User: What is the target, and where does the nanobody sit on it?

Target sequence: MSDQFDAKAFLKTVTSQPGVYRMYDAGGTVIYVGKAKDLKKRLSSYFRSNLASRKTEALVAQIQQLM

Starting nanobody: EVQLVESGGGVVQPGGSLRLSCAASGFTSNIYDDYWYRQAAGIERELIASINIFGSTDYVDSVKGRFTISRDNSENTMYLQMNSLRAEDTGLYYCARFTLTRVGGLLRIFDLRFYWGQGTLVTVSS

Backbone model:
């Protein structure tokens, strides 16, 4: 299976139109429902961020606190 | 069943090395970032290393140059190589995965979910 190529291809196929995303805690409970005007931009940002002062790092800290 | 299972923890002297493994099973998404966290007694769990969906890595300053995160997608396993270990590195080490999944073939609904392993203990002691 080609994991690296699948991720890039997958992100290219995500629509730039409005949509909804759901965030889950470790126990499988939805903890946040977000709306985005541009799904591709919003979702890609969660996977291009690095540790320091990044959206993903802040989100991970929030998920840890809700556990 | 989705699982992350850490292994490779143990007791080591200061200056020593350990290699932790995290075996992933049951995941249906190919879109994920992977992480290592650690937790010392009485302290909040600390994010120490990450590897994103493109293979790019990042580290907190306290482990830079000593720890290396890597991932073997053909084995569904990620690793943490720990060198030059110090007493303050003692703690419970967790791997974690953050996934993106399309809901039921729908183009406009997605799930983001964080998964944790159960932890492996690392003790750095004389």
């Amino acid at each position: 299976m080609s994991d690296q190529f699948d991720a890039k291809a997958f992100l290219k196929t995500v629509t730039s139109q409005p949509g909804v995303y759901r965030m889950y805690d470790a126990g499988g409970t939805v903890i946040y429902v977000g709306k985005a005007k541009d799904l591709k931009k919003r979702l890609s940002s969660y996977f291009r961020s690095n540790l320091a002062s990044r959206k993903t790092e802040a989100l991970v800290a929030q998920i840890q606190q809700l556990m | 069943e989705v699982q992350l299972v850490e292994s490779g923890g143990g007791v080591v002297q200061p200056g020593g090395s350990l290699r932790l493994s995290c075996a992933a099973s049951g995941f249906t998404s190919n879109i994920y970032d992977d992480y290592w966290y650690r937790q010392a007694a009485g302290i909040e769990r600390e994010l120490i290393a990450s590897i994103n969906i493109f293979g790019s890595t990042d580290y907190v300053d306290s482990v830079k140059g000593r720890f290396t995160i890597s991932r073997d997608n053909s084995e569904n396993t990620m690793y943490l190589q720990m060198n030059s270990l110090r007493a303050e590195d003692t703690g419970l080490y967790y791997c974690a995965r953050f996934t993106l999944t399309r809901v039921g073939g729908l183009l406009r609904i997605f799930d983001l979910r964080f998964y944790w392993g159960q932890g492996t203990l690392v003790t750095v002691s004389s």

Advisor: The target is a portion of UvrABC system protein C, a DNA repair protein from Gammaproteobacteria. The site spans a strand, Gly19 to Tyr24, and neighboring loops and helices bearing Phe10, Leu39, Leu43 and Phe47. The nanobody's CDR3 pairs with that strand, while CDR1, CDR2 and framework residues meet the surrounding surface. Numbering is sequential along each chain. All structures and outcomes here are computed rather than measured, so real binding may differ.

User: With the starting nanobody as the incumbent, the best design so far, what does I31R+R108G do?

Advisor: The design ranks lower. Binder Ile31 in CDR1 lies against target Ala7, Phe10 and Phe47, while Arg108 in CDR3 hydrogen-bonds to the target backbone at Pro18 and Val20. The variant cannot be placed reliably. Charge on a nonpolar patch or a floppier loop could be responsible.

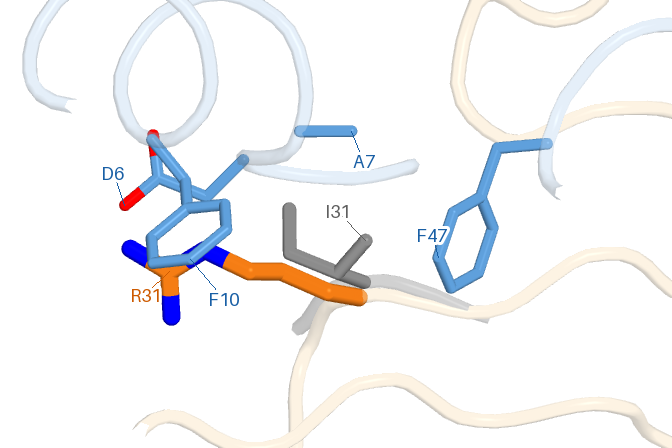
I31R is shown near target Ala7, Phe10 and Phe47, with the old side chain gray, the new one orange and target residues blue. In every panel, a dashed line is a polar contact in that particular model; the discussion ignores those that don't recur across predictions.

User: What about L112D?

Advisor: It is predicted to destabilize the complex severely. Leu112 in CDR3 nestles among target Tyr21, Met23, Tyr46 and Phe47, its backbone pairing with Arg22 and Tyr24. No dependable arrangement emerges with aspartate, probably because burying a carboxylate there is costly.

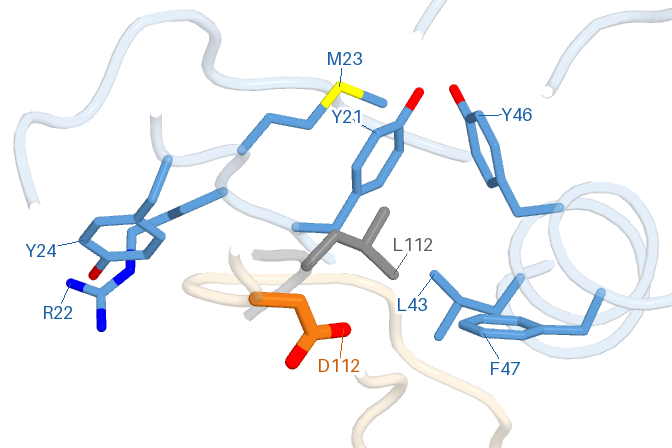
L112D is overlaid on the earlier pose beside target Tyr21, Met23, Tyr46 and Phe47.

User: And I109E?

Advisor: Predicted affinity increases, making this the incumbent. Ile109 in CDR3 only grazes target Val20. Glutamate rests against that valine and forms a salt bridge with target Arg22, so charge pairing plausibly explains the gain.

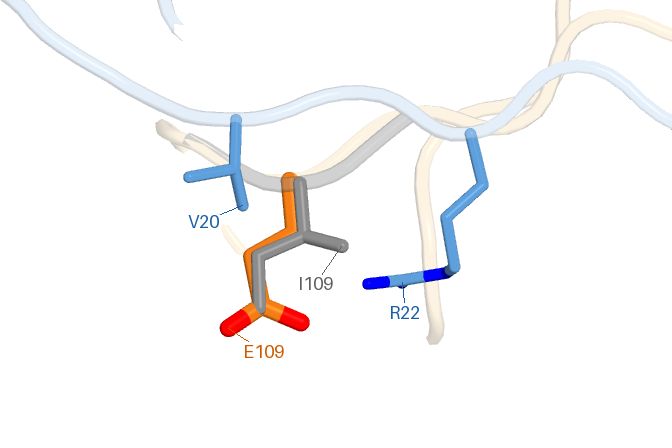
I109E appears with target Val20 and Arg22.

User: How does D33A+I53P fare?

Advisor: The pair is predicted to be beneficial and is carried forward. In CDR1, Ala33 keeps aspartate's contact with target Phe47, without placing a charge beside the ring. In CDR2, Pro53 also retains target Phe47, while exchanging Ala7 and Leu11 for Phe5. Charge removal or loop stiffening might help, but neither edit can be credited alone.

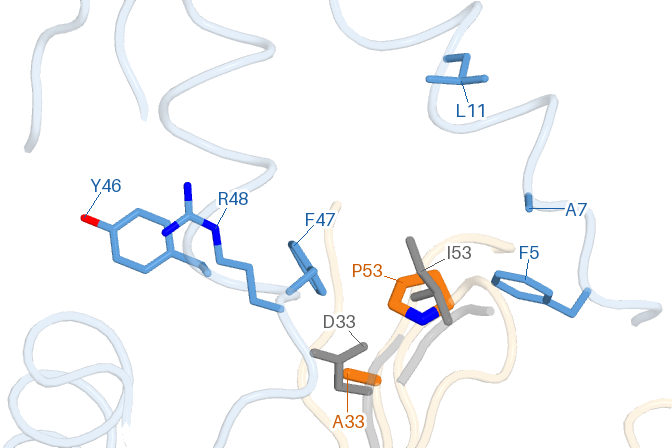
D33A+I53P is shown among target Phe5, Ala7, Leu11 and Phe47.

User: What happens with F110K?

Advisor: It is expected to reduce affinity sharply. Phe110 in CDR3 touches target Thr13, Val14, Leu39 and Leu43, and its backbone bonds to Val20 and Arg22. The lysine design's placement is uncertain; a charged tip probably suits this largely hydrophobic pocket poorly.

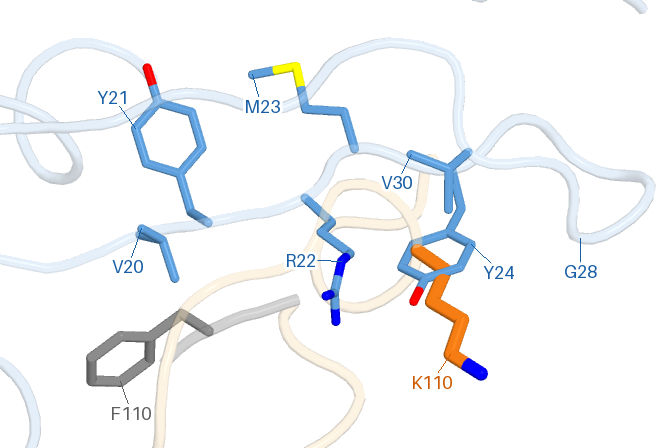
F110K is superimposed on the earlier pose with target Val20, Tyr21, Arg22 and Tyr24.

User: What does I31F do?

Advisor: It is predicted to stabilize the complex and joins the incumbent. Binder Ile31 by now contacts target Phe10 and Thr13, whereas phenylalanine reaches Ala7, Phe10, Leu11 and Phe47. The larger ring appears to cover this nonpolar helical surface more fully.

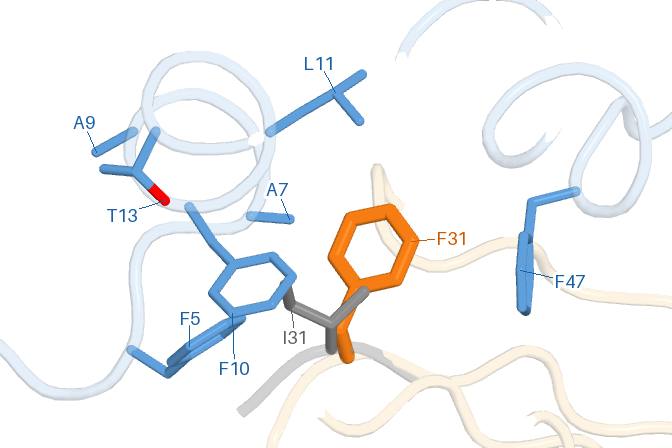
I31F is drawn with target Ala7, Phe10, Leu11, Thr13 and Phe47.

User: And L100V+R108H?

Advisor: Predicted affinity decreases. In CDR3, the shorter Val100 keeps target Phe10 and Phe47 but loses Leu43. Binder His108 gives up arginine's hydrogen bond to target Gln17, bonding to the Pro18 backbone and touching Thr15. Binder Leu112 also shifts from target Phe47 to Leu43. Either edit could account for the decline.

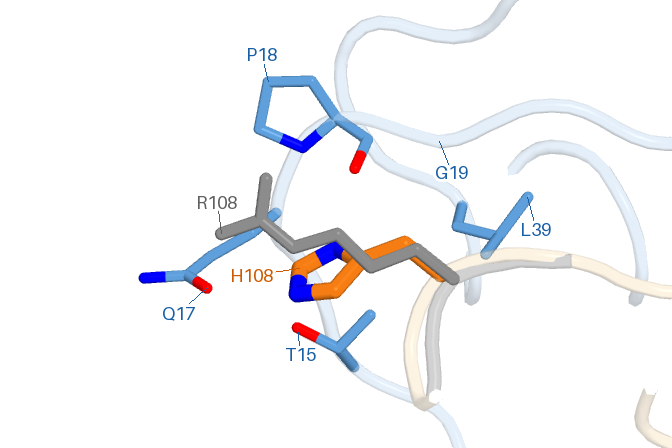
R108H appears near target Thr15, Gln17 and Pro18.

User: How about L107T?

Advisor: It is predicted to be neutral, so the incumbent stays. Either side chain at this CDR3 position merely brushes target Thr15 and Leu39, suggesting little depends on it. Binder Arg108 moves a hydrogen bond from target Gln17 to the Pro18 backbone.

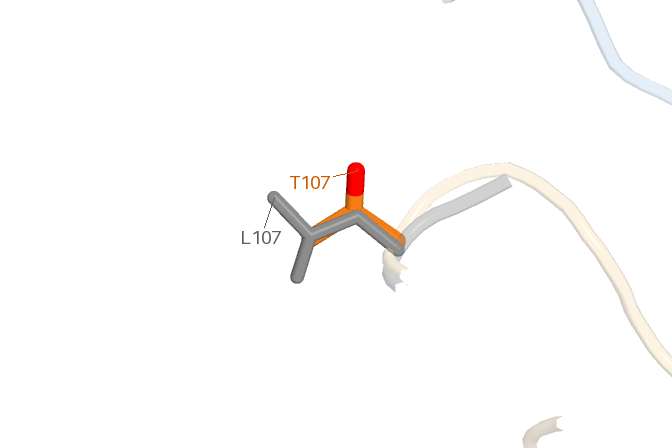
L107T is shown with no target residue near enough to draw.

User: What is the effect of R102L?

Advisor: The design ranks far lower. Arg102 in CDR3 hydrogen-bonds to target Thr13, which leucine's side chain cannot do, and leucine finds no lasting contact. Binder Arg108 also stops lying against target Gln17. Arg102 may therefore help hold this stretch of loop in place.

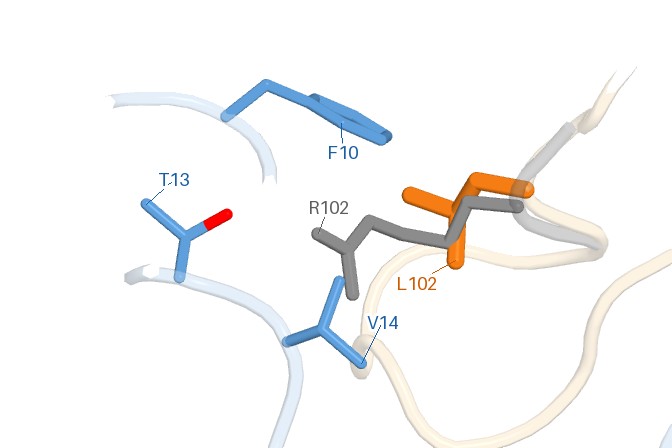
R102L is drawn beside target Phe10, Thr13 and Val14.

User: And F54L?

Advisor: Predicted affinity is essentially unchanged, and the edit is not kept. Leu54 in CDR2 preserves phenylalanine's contacts with target Ala7 and Lys8 and adds a hydrogen bond from its backbone to target Gln4. An aromatic ring seems unnecessary here.

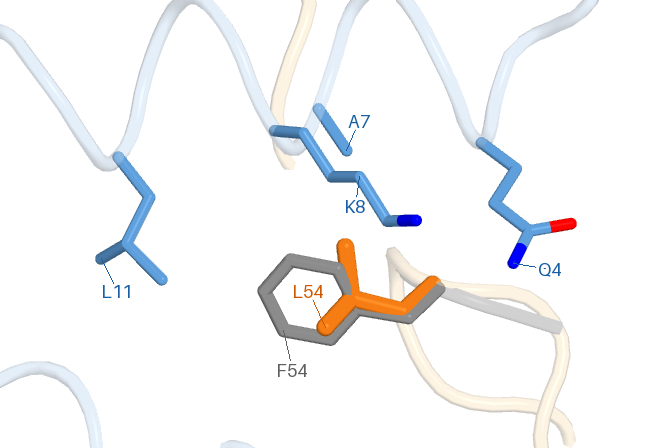
F54L appears with target Gln4, Ala7 and Lys8.

User: How does L112W fare?

Advisor: It is predicted to be strongly deleterious. Leucine fits among target Tyr21, Met23, Tyr46 and Phe47, but the tryptophan design has no trustworthy placement. Taken with the aspartate result, this suggests the pocket selects for size as well as hydrophobicity.

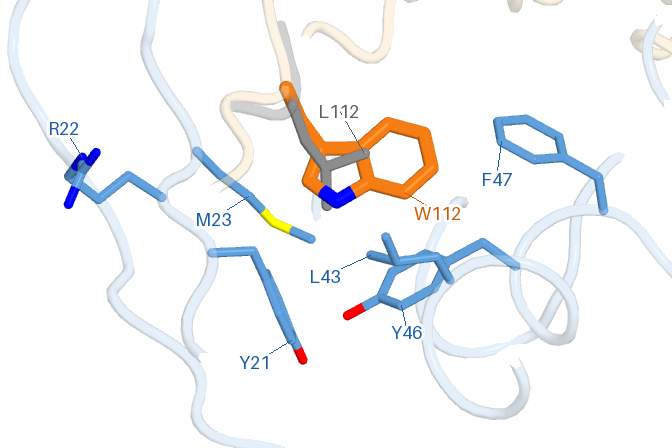
L112W is shown among target Tyr21, Met23, Tyr46 and Phe47.

User: What about P53L?

Advisor: Predicted affinity decreases steeply. Binder Pro53 rests on target Phe47, whereas leucine meets Phe5 and Ala7 instead, and binder Ala33 loses Phe47 too. Proline's compact ring may shape CDR2 so that both positions can approach that target residue.

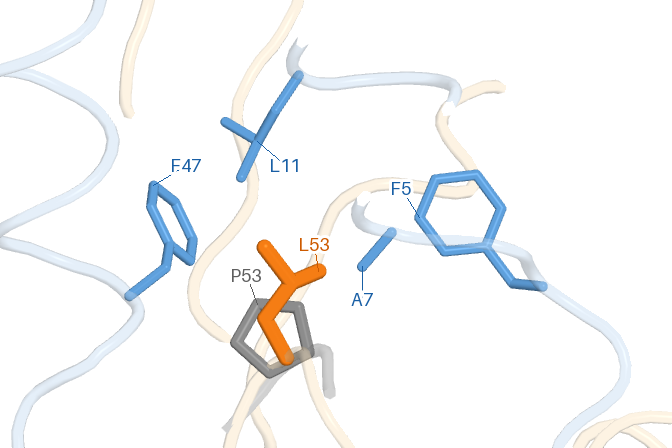
P53L is drawn with target Phe5, Ala7 and Phe47.

User: What does F110D+D111Q do?

Advisor: It is predicted to destabilize the complex greatly, leaving the binding geometry unresolved. The edits remove binder Phe110's ring from target Val14, Leu39 and Leu43, along with the charge that pairs binder Asp111 with target Arg22. This echoes F110K, though the two contributions cannot be separated.

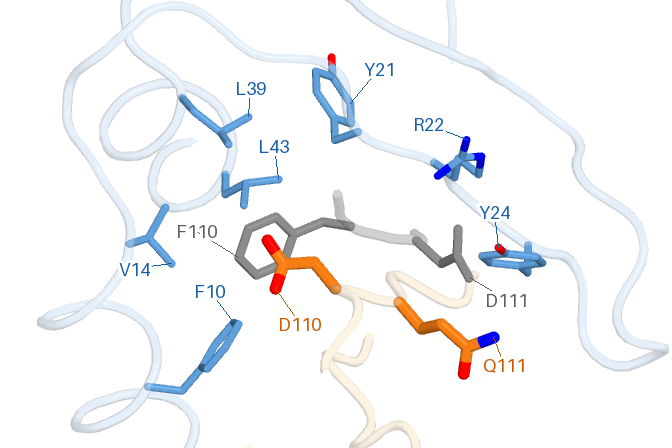
F110D+D111Q appears beside target Val14, Arg22, Tyr24, Leu39 and Leu43.

User: And F98I+L107Q?

Advisor: The design ranks about level with the incumbent, which stays. In CDR3, Ile98 retains target Phe47 and adds Leu59, while Gln107 remains as peripheral as leucine. Elsewhere, gains such as a backbone bond between binder Phe114 and target Tyr24 may be offset by binder Phe31 losing target Leu11.

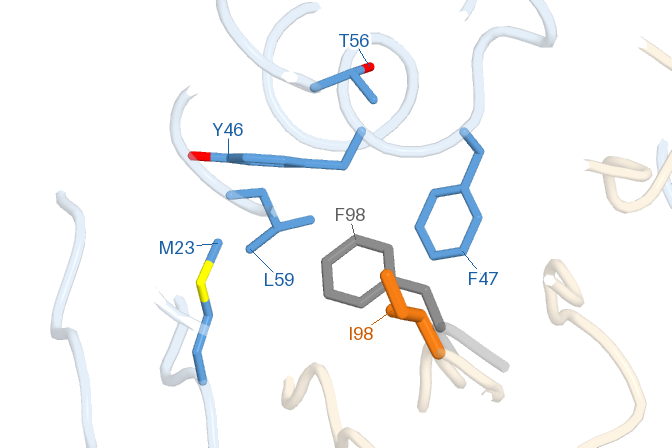
F98I is shown near target Met23, Phe47 and Leu59.

User: What happens with F110I+F114W?

Advisor: The pair is expected to reduce affinity. Binder Ile110 keeps the strand pairing and target Leu39 and Leu43, but trades Val14 for Tyr21. Trp114 in CDR3 leaves target Val60 and Ile63 for Thr56 and gains a backbone bond to Tyr24. Despite further new contacts elsewhere, the lost hydrophobic fit may matter more; which edit is responsible is unclear.

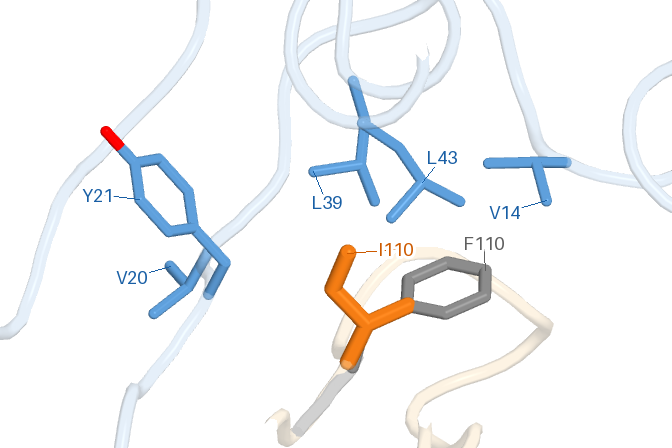
F110I is drawn with target Val14, Tyr21, Leu39 and Leu43.

User: How about F31I+R108L?

Advisor: This design ranks much lower. Binder Ile31 returns to target Phe10 and Thr13, abandoning Ala7, Leu11 and Phe47. Binder Leu108 keeps the backbone bond to target Val20 and reaches Leu39, but loses the hydrogen bond to Gln17. Undoing I31F probably explains part of the drop, and losing arginine may add to it.

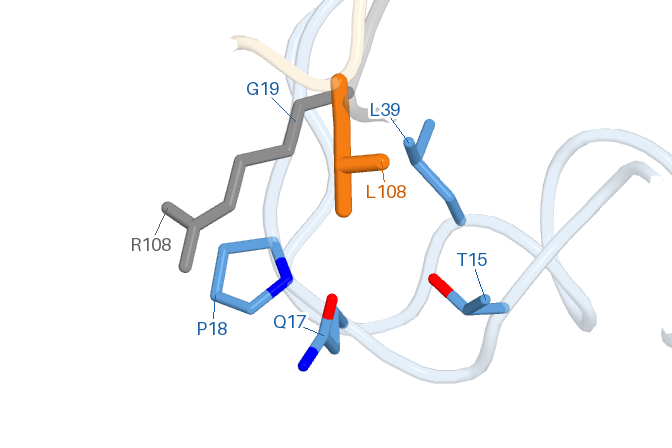
R108L appears near target Gln17, Pro18 and Leu39.

User: And S50L?

Advisor: The edit is predicted to be neutral and is not adopted. Ser50 in CDR2 scarcely reaches target Ser49, while leucine settles against Ser49 and Leu51. The contacts do not explain why this brings no gain.

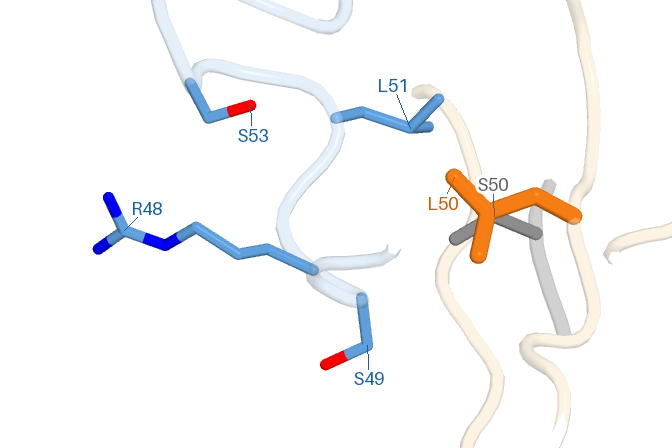
S50L is shown beside target Ser49 and Leu51.

User: Which design is best overall?

Advisor: The one carrying I31F+D33A+I53P+I109E. It ranks far higher than the start, and its interface is predicted with moderate confidence.

Its sequence: EVQLVESGGGVVQPGGSLRLSCAASGFTSNFYADYWYRQAAGIERELIASINPFGSTDYVDSVKGRFTISRDNSENTMYLQMNSLRAEDTGLYYCARFTLTRVGGLLREFDLRFYWGQGTLVTVSS

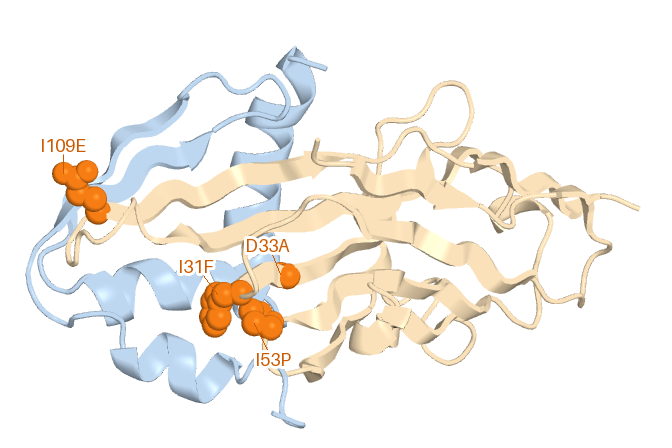
The whole complex shows the target in pale blue and the binder in pale orange, with the I31F+D33A+I53P+I109E side chains as orange spheres.

User: What does this target want from a binder?

Advisor: The predictions favor a CDR3 that pairs its backbone with target Val20, Arg22 and Tyr24 and fills the adjacent hydrophobic pockets with an aromatic Phe110 and a medium-sized Leu112. Around target Phe10 and Phe47, they favor nonpolar cover from binder Phe31 and Leu100, together with compact Ala33 and Pro53.

The favored polar contacts join binder Arg102 to target Thr13 and probably binder Arg108 to target Gln17, although Arg108 changes only alongside other edits. Acidic binder residues at 109 and 111 appear to suit target Arg22, though only Asp111 keeps its salt bridge in the best design.

The predictions argue against charge at binder positions 110 and 112, tryptophan at 112, and leucine at 53 or 102. Binder positions 50, 54, 98 and 107 tolerate the substitutions tried, with no predicted gain.